Refining a minibinder against a bacterial SpoIIAA-like protein

The starting design is an 80-residue minibinder whose four helices all touch its target, a bacterial SpoIIAA-like protein.

Target sequence: MRIKDSVFYTDVLKELEYNFGSVYIFEGYVASEINSGITITWDEHAKQIVNDVTSFLNTDGSDLVYISNRINSYAVKPNDWLKFFTNSYSLKGYGVVANTKGSIMNTVIENLFFNKKIQRFNSLEAALQWAKDRVLVDI

Starting binder sequence: SEEKKKLKKAVREFLENGEGDEESKRAIKIVLLERKPYEAGDLLNKIFNAKSEKEEEKYMKKFAKLFKKTMKEFLKEEDN

This is the structural model for those sequences.
């Protein structure tokens, strides 16, 4: 499901258009949709998104929830996963919408990488509702 | 270093019972991504691009194996 086709689209404060995808800014949360076949890097793509989002919201980004709506197959440059992880640790939450909600096979390691702060969803609207609710979980 | 000794203790505890505080769990994830950036990153991409739960489970299995191997190698490093 595209963000534009969801019931949450009316809550969008700002839509950022890039040649590699779109980013939708909400009150306290942000969602991205990356184009098919893109390899996302920290320096060429993510830094630009971070700068544009933080400039619009006039914040350092530390209190945001981020949703990656993976409606298209794309990759992160493998060596940049560390940069994404270390630069996202201050986020209030990180959600990934993918084709599956997660495996049941290895819950210990799965819980290391996916927990209350970092979650997987197979439904965009479930992820956006989670983000909205998590923004309200303060102090 | 004392910091590395503490991290090794956290790794042992996590491998034994899956437990640790959030700071320790963050540090353990960093160990994997620093030592096996290509392998871990490639598997993370395959997990997130999986088209079925069976396919995702296949790659999550490989990721768990890589993680455990990497942690065992880390525990054998000198504490410098």
């Amino acid at each position: 499901m595209r963000i534009k086709d969801s019931v949450f689209y009316t809550d969008v404060l700002k839509e950022l258009e890039y040649n590699f995808g779109s980013v939708y800014i909400f009150e306290g949360y942000v969602a991205s949709e990356i184009n098919s076949g893109i390899t996302i890097t920290w320096d060429e793509h993510a830094k630009q998104i971070v700068n544009d989002v933080t400039s619009f919201l006039n914040t350092d980004g530390s209190d945001l929830v981020y949703i990656s709506n993976r409606i298209n197959s794309y990759a992160v440059k493998p060596n940049d996963w560390l940069k994404f992880f270390t630069n996202s640790y201050s986020l209030k939450g990180y959600g990934v919408v993918a084709n599956t909600k997660g495996s049941i096979m290895n819950t210990v390691i799965e819980n290391l990488f996916f927990n209350k702060k970092i979650q997987r969803f197979n439904s965009l609207e479930a992820a956006l509702q989670w983000a909205k609710d998590r923004v309200l979980v303060d102090i | 270093s004392e910091e590395k000794k503490k991290l090794k203790k956290a790794v042992r505890e996590f491998l034994e019972n899956g437990e640790g505080d959030e700071e320790s769990k963050r540090a353990i994830k960093i160990v994997l991504l620093e030592r096996k950036p290509y392998e871990a990153g490639d598997l993370l991409n395959k997990i997130f691009n999986a088209k079925s739960e069976k396919e995702e489970e296949k790659y999550m299995k490989k990721f768990a194996k890589l993680f455990k191997k990497t942690m065992k190698e880390f525990l054998k490093e000198e504490d410098n």

Binder helix 3 lies across the target's W81 and hydrogen bonds to the loop just before it. Helix 2 covers the target's L82, F85 and Y89, while helices 1 and 4 meet a hydrophobic stretch that includes target V108, I109 and L112.

All the structures and binding outcomes here come from computation, and none has been measured. Each trial makes one or more swaps in the template, meaning the best binder so far.

1. Problem: Would replacing the template with the A64K variant improve our binder? Solution: No, it is predicted to be a lateral change. A64, on helix 4, only grazes the target's I109. Lysine packs against target I109 and E110 and forms a salt bridge with the latter, while binder F63 loses contact with I109. The new charge pair may do little more than repay the cost of shedding water. The template stays.

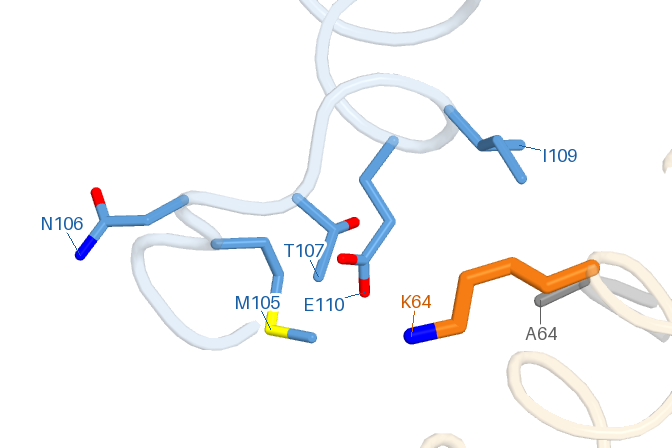
A64K is shown with the old side chain in gray, the new one in orange, and target residues including I109 and E110 in blue. These views use one predicted model apiece and draw its polar contacts as dashes; the text goes by what most predictions agree on, which may be fewer bonds.

2. Problem: How does F14W affect the binder's recognition of the target? Solution: Predicted recognition is essentially the same. F14, on helix 1, rests against the target's V108 and L112. Tryptophan keeps both and reaches target I109, which binder A64 now also contacts. Phenylalanine probably covers enough of this hydrophobic patch already, and F14 is retained.

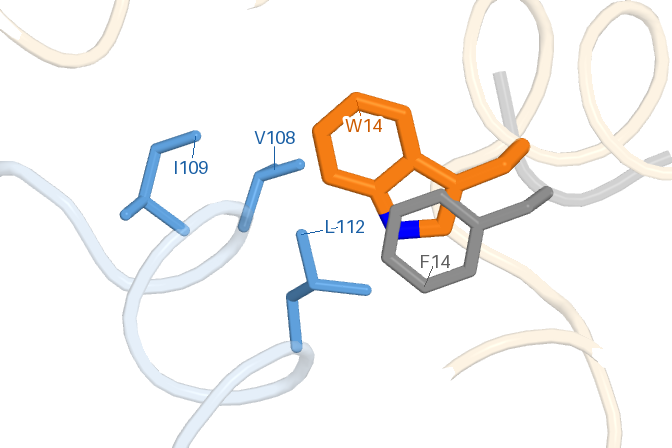
F14W appears beside target residues V108, I109 and L112.

3. Problem: Should the N49Q variant bind the target worse than the template? Solution: Yes, it is expected to bind worse. N49, on helix 3, hydrogen bonds to the target's R70 and Y74 backbone and lies against its S73. Glutamine keeps only the Y74 bond. Its amide sits one carbon farther out, apparently too far to fit this loop, and new contacts from binder M60 and F67 do not compensate. The swap is dropped.

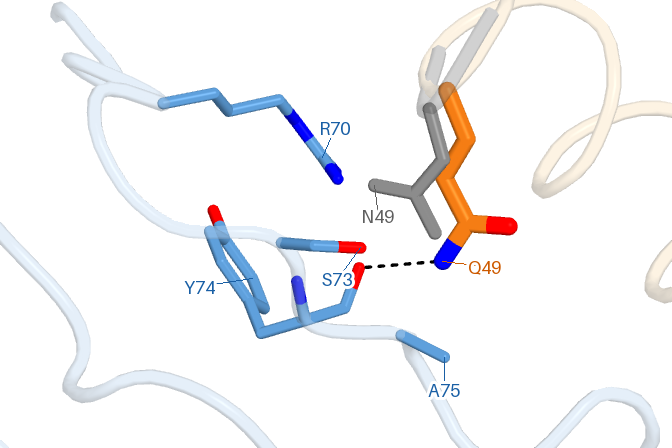
N49Q is drawn with target residues R70, S73, Y74 and A75.

4. Problem: Should R26F be considered a gain-of-binding variant? Solution: Yes, it is predicted to gain binding. R26, on helix 2, leans on the target's Y89, whereas phenylalanine contacts both Y89 and the target's T86. A flat, uncharged ring plausibly suits the tyrosine ring and threonine methyl group better than a flexible, charged arginine does. R26F enters the template.

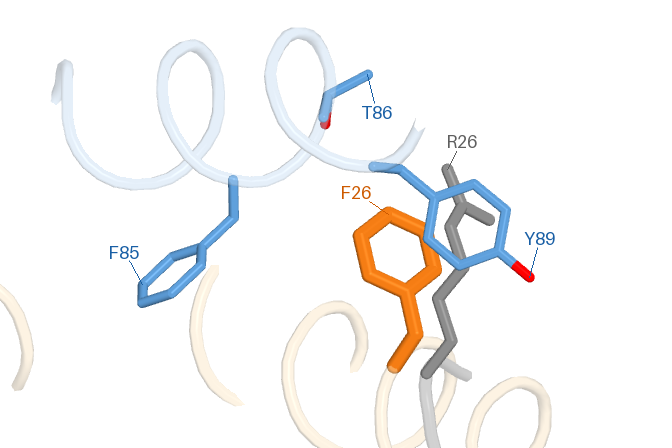
R26F is shown with target residues F85, T86 and Y89.

5. Problem: If L33K/N45H went into the binder, would the complex be more or less stable? Solution: Far less stable, by prediction. In the template, L33 nestles among the target's W81, L82 and F85, and N45 hydrogen bonds to target W81 and the V76 backbone. The variant has no reliable placement, so its contacts are unknown. Lysine may put a charge in an oily patch, and histidine may disrupt the hydrogen bonds, but their effects cannot be separated. Neither is kept.

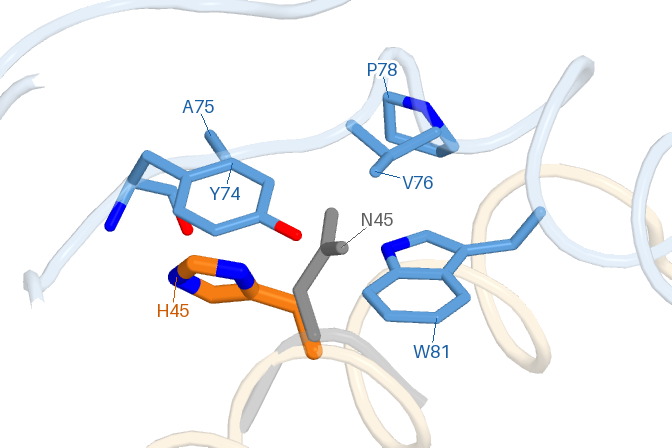
N45H, one swap of the pair, is shown with target residues including A75, V76 and W81.

6. Problem: Would trading the template for the I30E variant give us a better binder? Solution: No, the computed result is a setback. I30, on helix 2, sits against the target's L82, which glutamate hardly reaches. A carboxylate is a poor partner for leucine, and the lost packing seems to outweigh a new hydrogen bond from binder K29 to the target's L112 backbone. I30 stays.

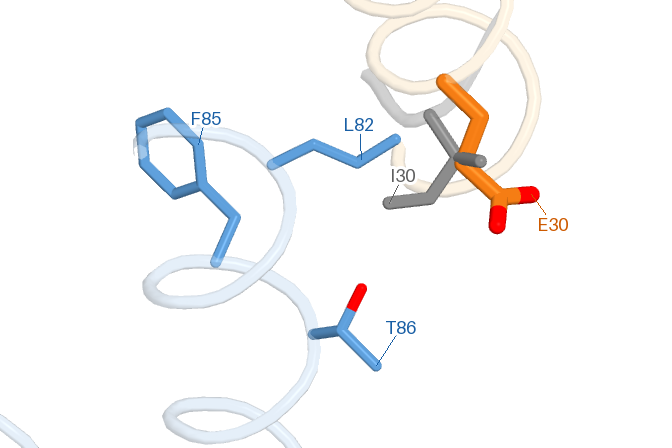
I30E appears with target residues L82, F85 and T86.

7. Problem: What does I28Q do to recognition of the target? Solution: Modelled recognition improves. I28, on helix 2, contacts the target's L112. Glutamine only brushes it, while neighbouring binder K29 gains a hydrogen bond to the L112 backbone. That bond may help, but it also appears with the unfavorable I30E, so the contacts do not fully explain the gain. I28Q is carried forward.

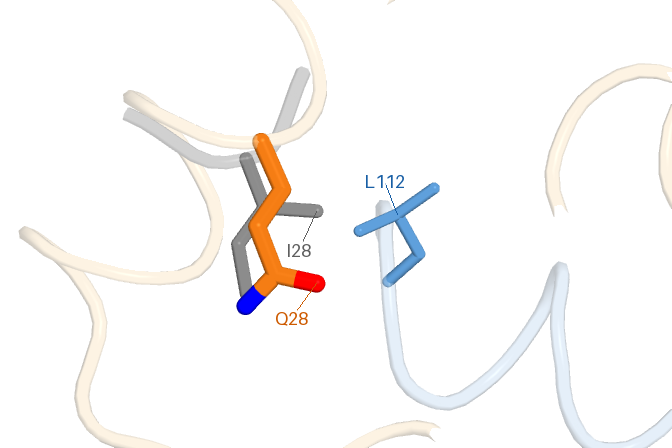
I28Q is drawn next to target residue L112.

8. Problem: In deciding what to keep, should we expect A64Y to bind worse than the template? Solution: No, predicted binding is about the same. Alanine now contacts the target's V108 and I109, and the much larger tyrosine finds the same partners. Elsewhere, some contacts form and others lapse. Together with A64K, this suggests that extra bulk at position 64 is tolerated but adds little. Alanine remains.

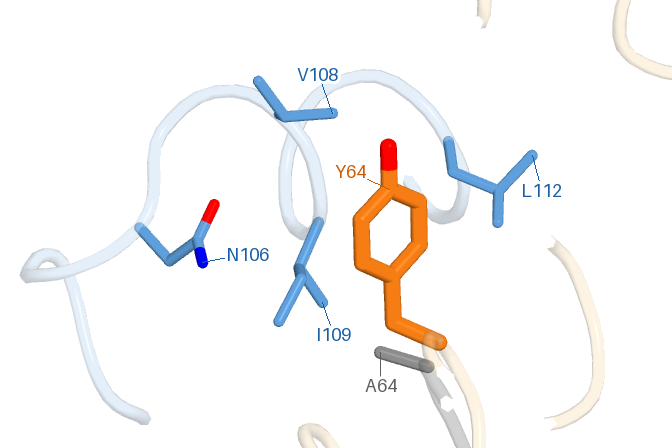
A64Y is shown among target residues N106, V108, I109 and L112.

9. Problem: Does E22D/K29M count as a gain-of-binding variant? Solution: Yes, computed binding increases. On helix 2, E22 hydrogen bonds to the target's N115, which the shorter aspartate scarcely touches. Methionine gives up K29's bond to the target's L112 backbone, but keeps the packing against L112 and F113 and adds target F85. An uncharged chain plausibly suits this hydrophobic cluster, although nearby contacts also shift and neither swap is tested alone. Both join the template.

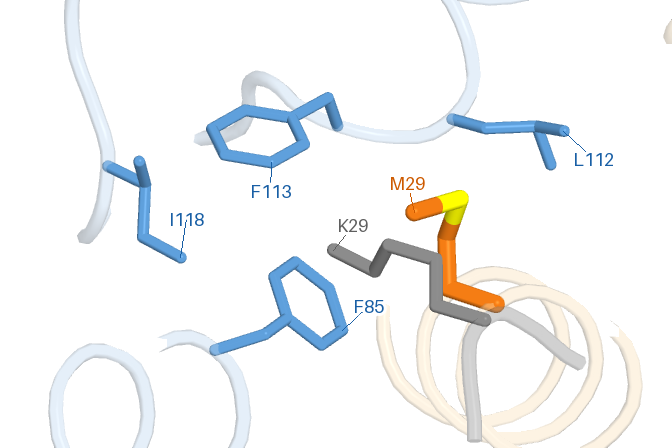
K29M, one swap of the pair, appears with target residues F85, L112, F113 and I118.

10. Problem: With P37N in the binder, would the complex be more or less stable? Solution: It is predicted to be much less stable. P37 rests on the target's N79, and the variant yields no trustworthy bound structure. Proline's rigid ring may shape the beginning of helix 3, where the backbone of binder Y38 bonds to that same N79. A more flexible asparagine could lose this geometry. P37 is retained.

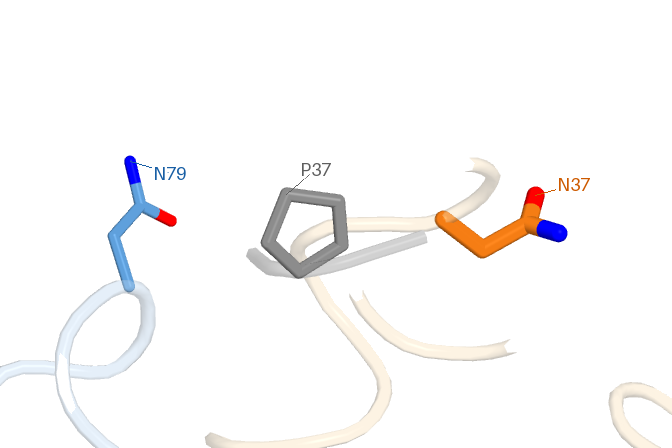
P37N is laid onto the earlier design's pose, beside target residue N79.

11. Problem: Would the F63L variant be an improvement on the template? Solution: No, the prediction is a sideways move. Phenylalanine and leucine both contact the target's I109 from helix 4. Binder L44 and I47 lose their contacts with I109, while D22 and M60 gain others. A smaller hydrophobic side chain appears sufficient here, but offers no advantage, and the template keeps F63.

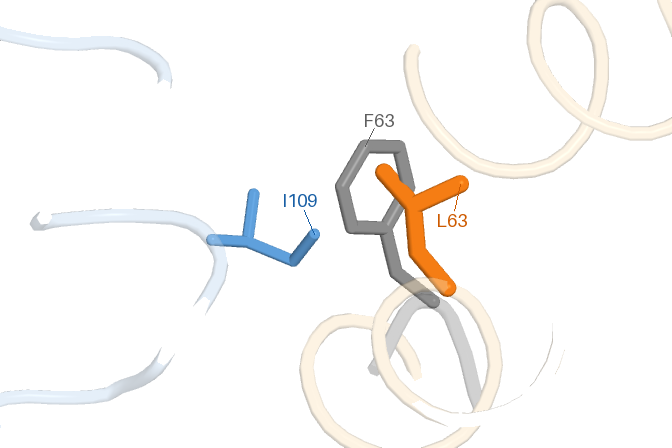
F63L is drawn with target residue I109.

12. Problem: How well does the binder recognise the target after K51R? Solution: Computed recognition looks essentially unchanged. K51 lies in a binder loop and just skims the target's T100. Arginine keeps the positive charge and also approaches target S73 and N99, but makes no firm contact, which probably explains the indifference. The swap is not adopted.

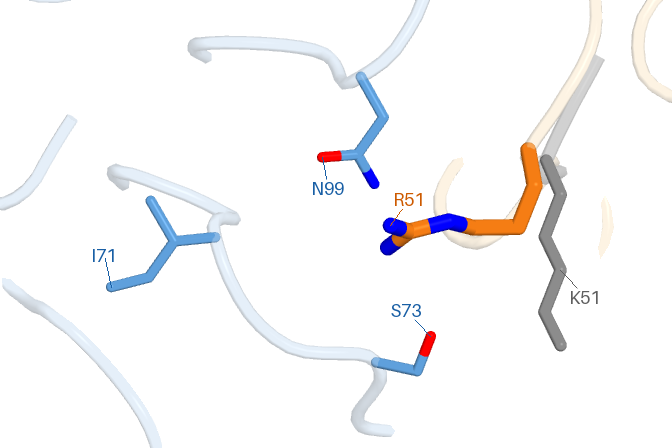
K51R is shown near target residues I71, S73 and N99.

13. Problem: Should the M29E/E56K variant bind worse than the template? Solution: Yes, it is predicted to bind far worse. M29 lies against the target's F85, L112 and F113, while E56, on helix 4, hydrogen bonds to target T100 and forms a salt bridge with R120. The variant cannot be placed with confidence. Glutamate may bring charge into the hydrophobic cluster, and lysine may repel target R120, so either or both could be responsible. The template is unchanged.

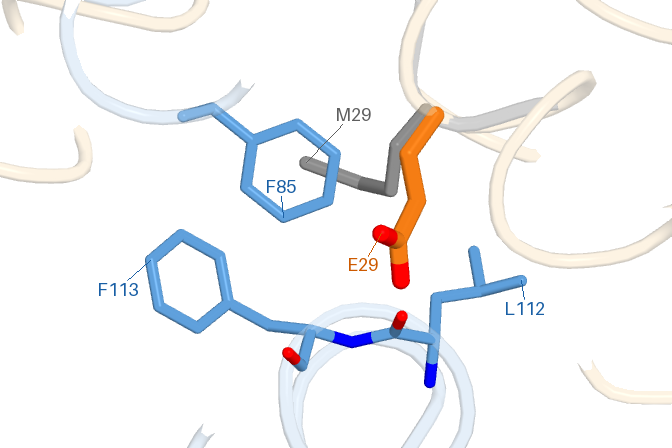
M29E is overlaid on the earlier design's pose, with target residues F85, L112 and F113.

14. Problem: Is K51Y a gain-of-binding variant? Solution: No, its predicted effect is neutral. Like lysine, tyrosine makes only glancing contact with the target's T100. Since neither arginine nor an aromatic ring changes the outcome, this loop position seems too peripheral to matter much. K51 stays.

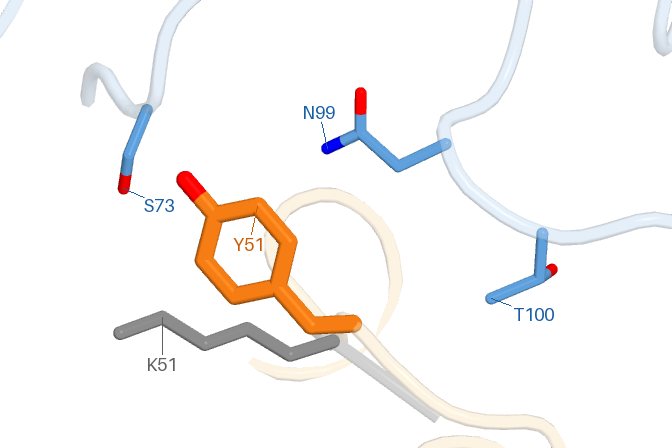
K51Y appears near target residues S73, N99 and T100.

15. Problem: If the binder carried E23R/N45D, would the complex be more or less stable? Solution: Less stable, as modelled. Binder position 23 hardly meets the target's Y89 with either side chain. D45 preserves N45's packing and its hydrogen bonds to target V76 and W81, while binder Y38 exchanges its backbone bond to target N79 for a different hydrogen bond to that residue. These contacts do not explain the loss. Burying aspartate's charge may be costly, but E23R could also contribute. Both swaps are dropped.

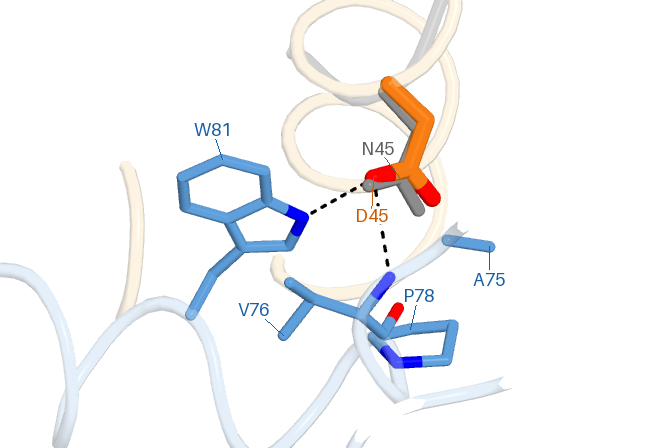
N45D, one swap of the pair, is drawn with target residues A75, V76, P78 and W81.

16. Problem: Would exchanging the template for the F67Y variant improve the binder? Solution: No, it is expected to be a lateral change. Both rings lie against the target's V108 and L112 from helix 4, and tyrosine's hydroxyl finds no hydrogen bond on the target. Added contacts from binder F14, Q28 and M60 bring no clear benefit, so F67 remains.

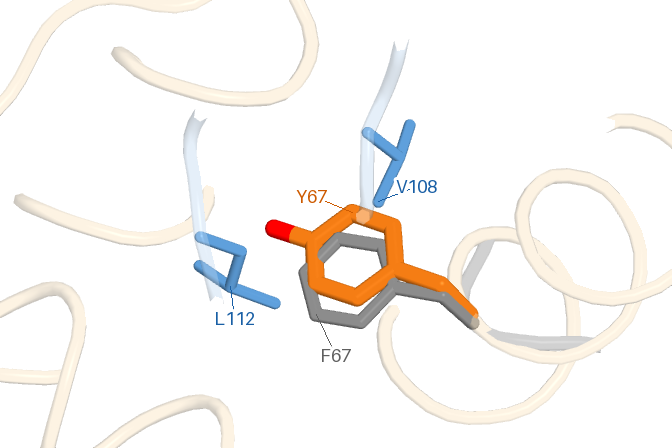
F67Y is shown beside target residues V108 and L112.

The best design overall comes from trial 9 and carries E22D/R26F/I28Q/K29M, all on helix 2. It is predicted to bind far better than the starting design, and its interface is modelled with confidence.

Final binder sequence: SEEKKKLKKAVREFLENGEGDDESKFAQMIVLLERKPYEAGDLLNKIFNAKSEKEEEKYMKKFAKLFKKTMKEFLKEEDN

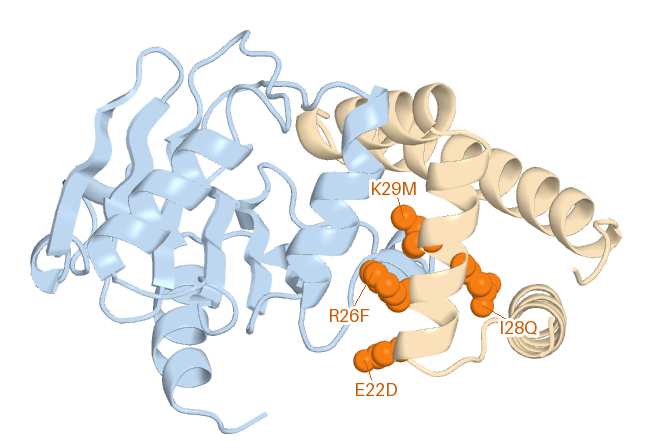
The whole final complex is shown with the target in pale blue, the binder in pale orange, and side chains that differ from the start as orange spheres.

For this target, the predictions favor hydrophobic cover bordered by closely fitted polar contacts. On helix 2, they favor an aromatic residue at 26 against target T86 and Y89, and nonpolar side chains at 29, 30 and 33 over target W81, L82, F85, L112 and F113. Glutamine is preferred to isoleucine at 28, for unclear reasons. On helix 3, they favor proline at 37 and short, neutral amides at 45 and 49, facing the target's R70, Y74, V76 and W81. Binder L44 and F48 supply further packing, though neither is varied, and the acidic E56 pairs with target R120.

The predictions argue against putting charge into the hydrophobic face, lengthening N49 or replacing P37 with asparagine. They also caution against altering N45 or reversing the charge of E56, although the evidence at 29, 33, 45 and 56 comes only from paired swaps. The swaps tried at binder positions 14, 51, 63, 64 and 67 leave predicted binding about the same, even when they add contacts.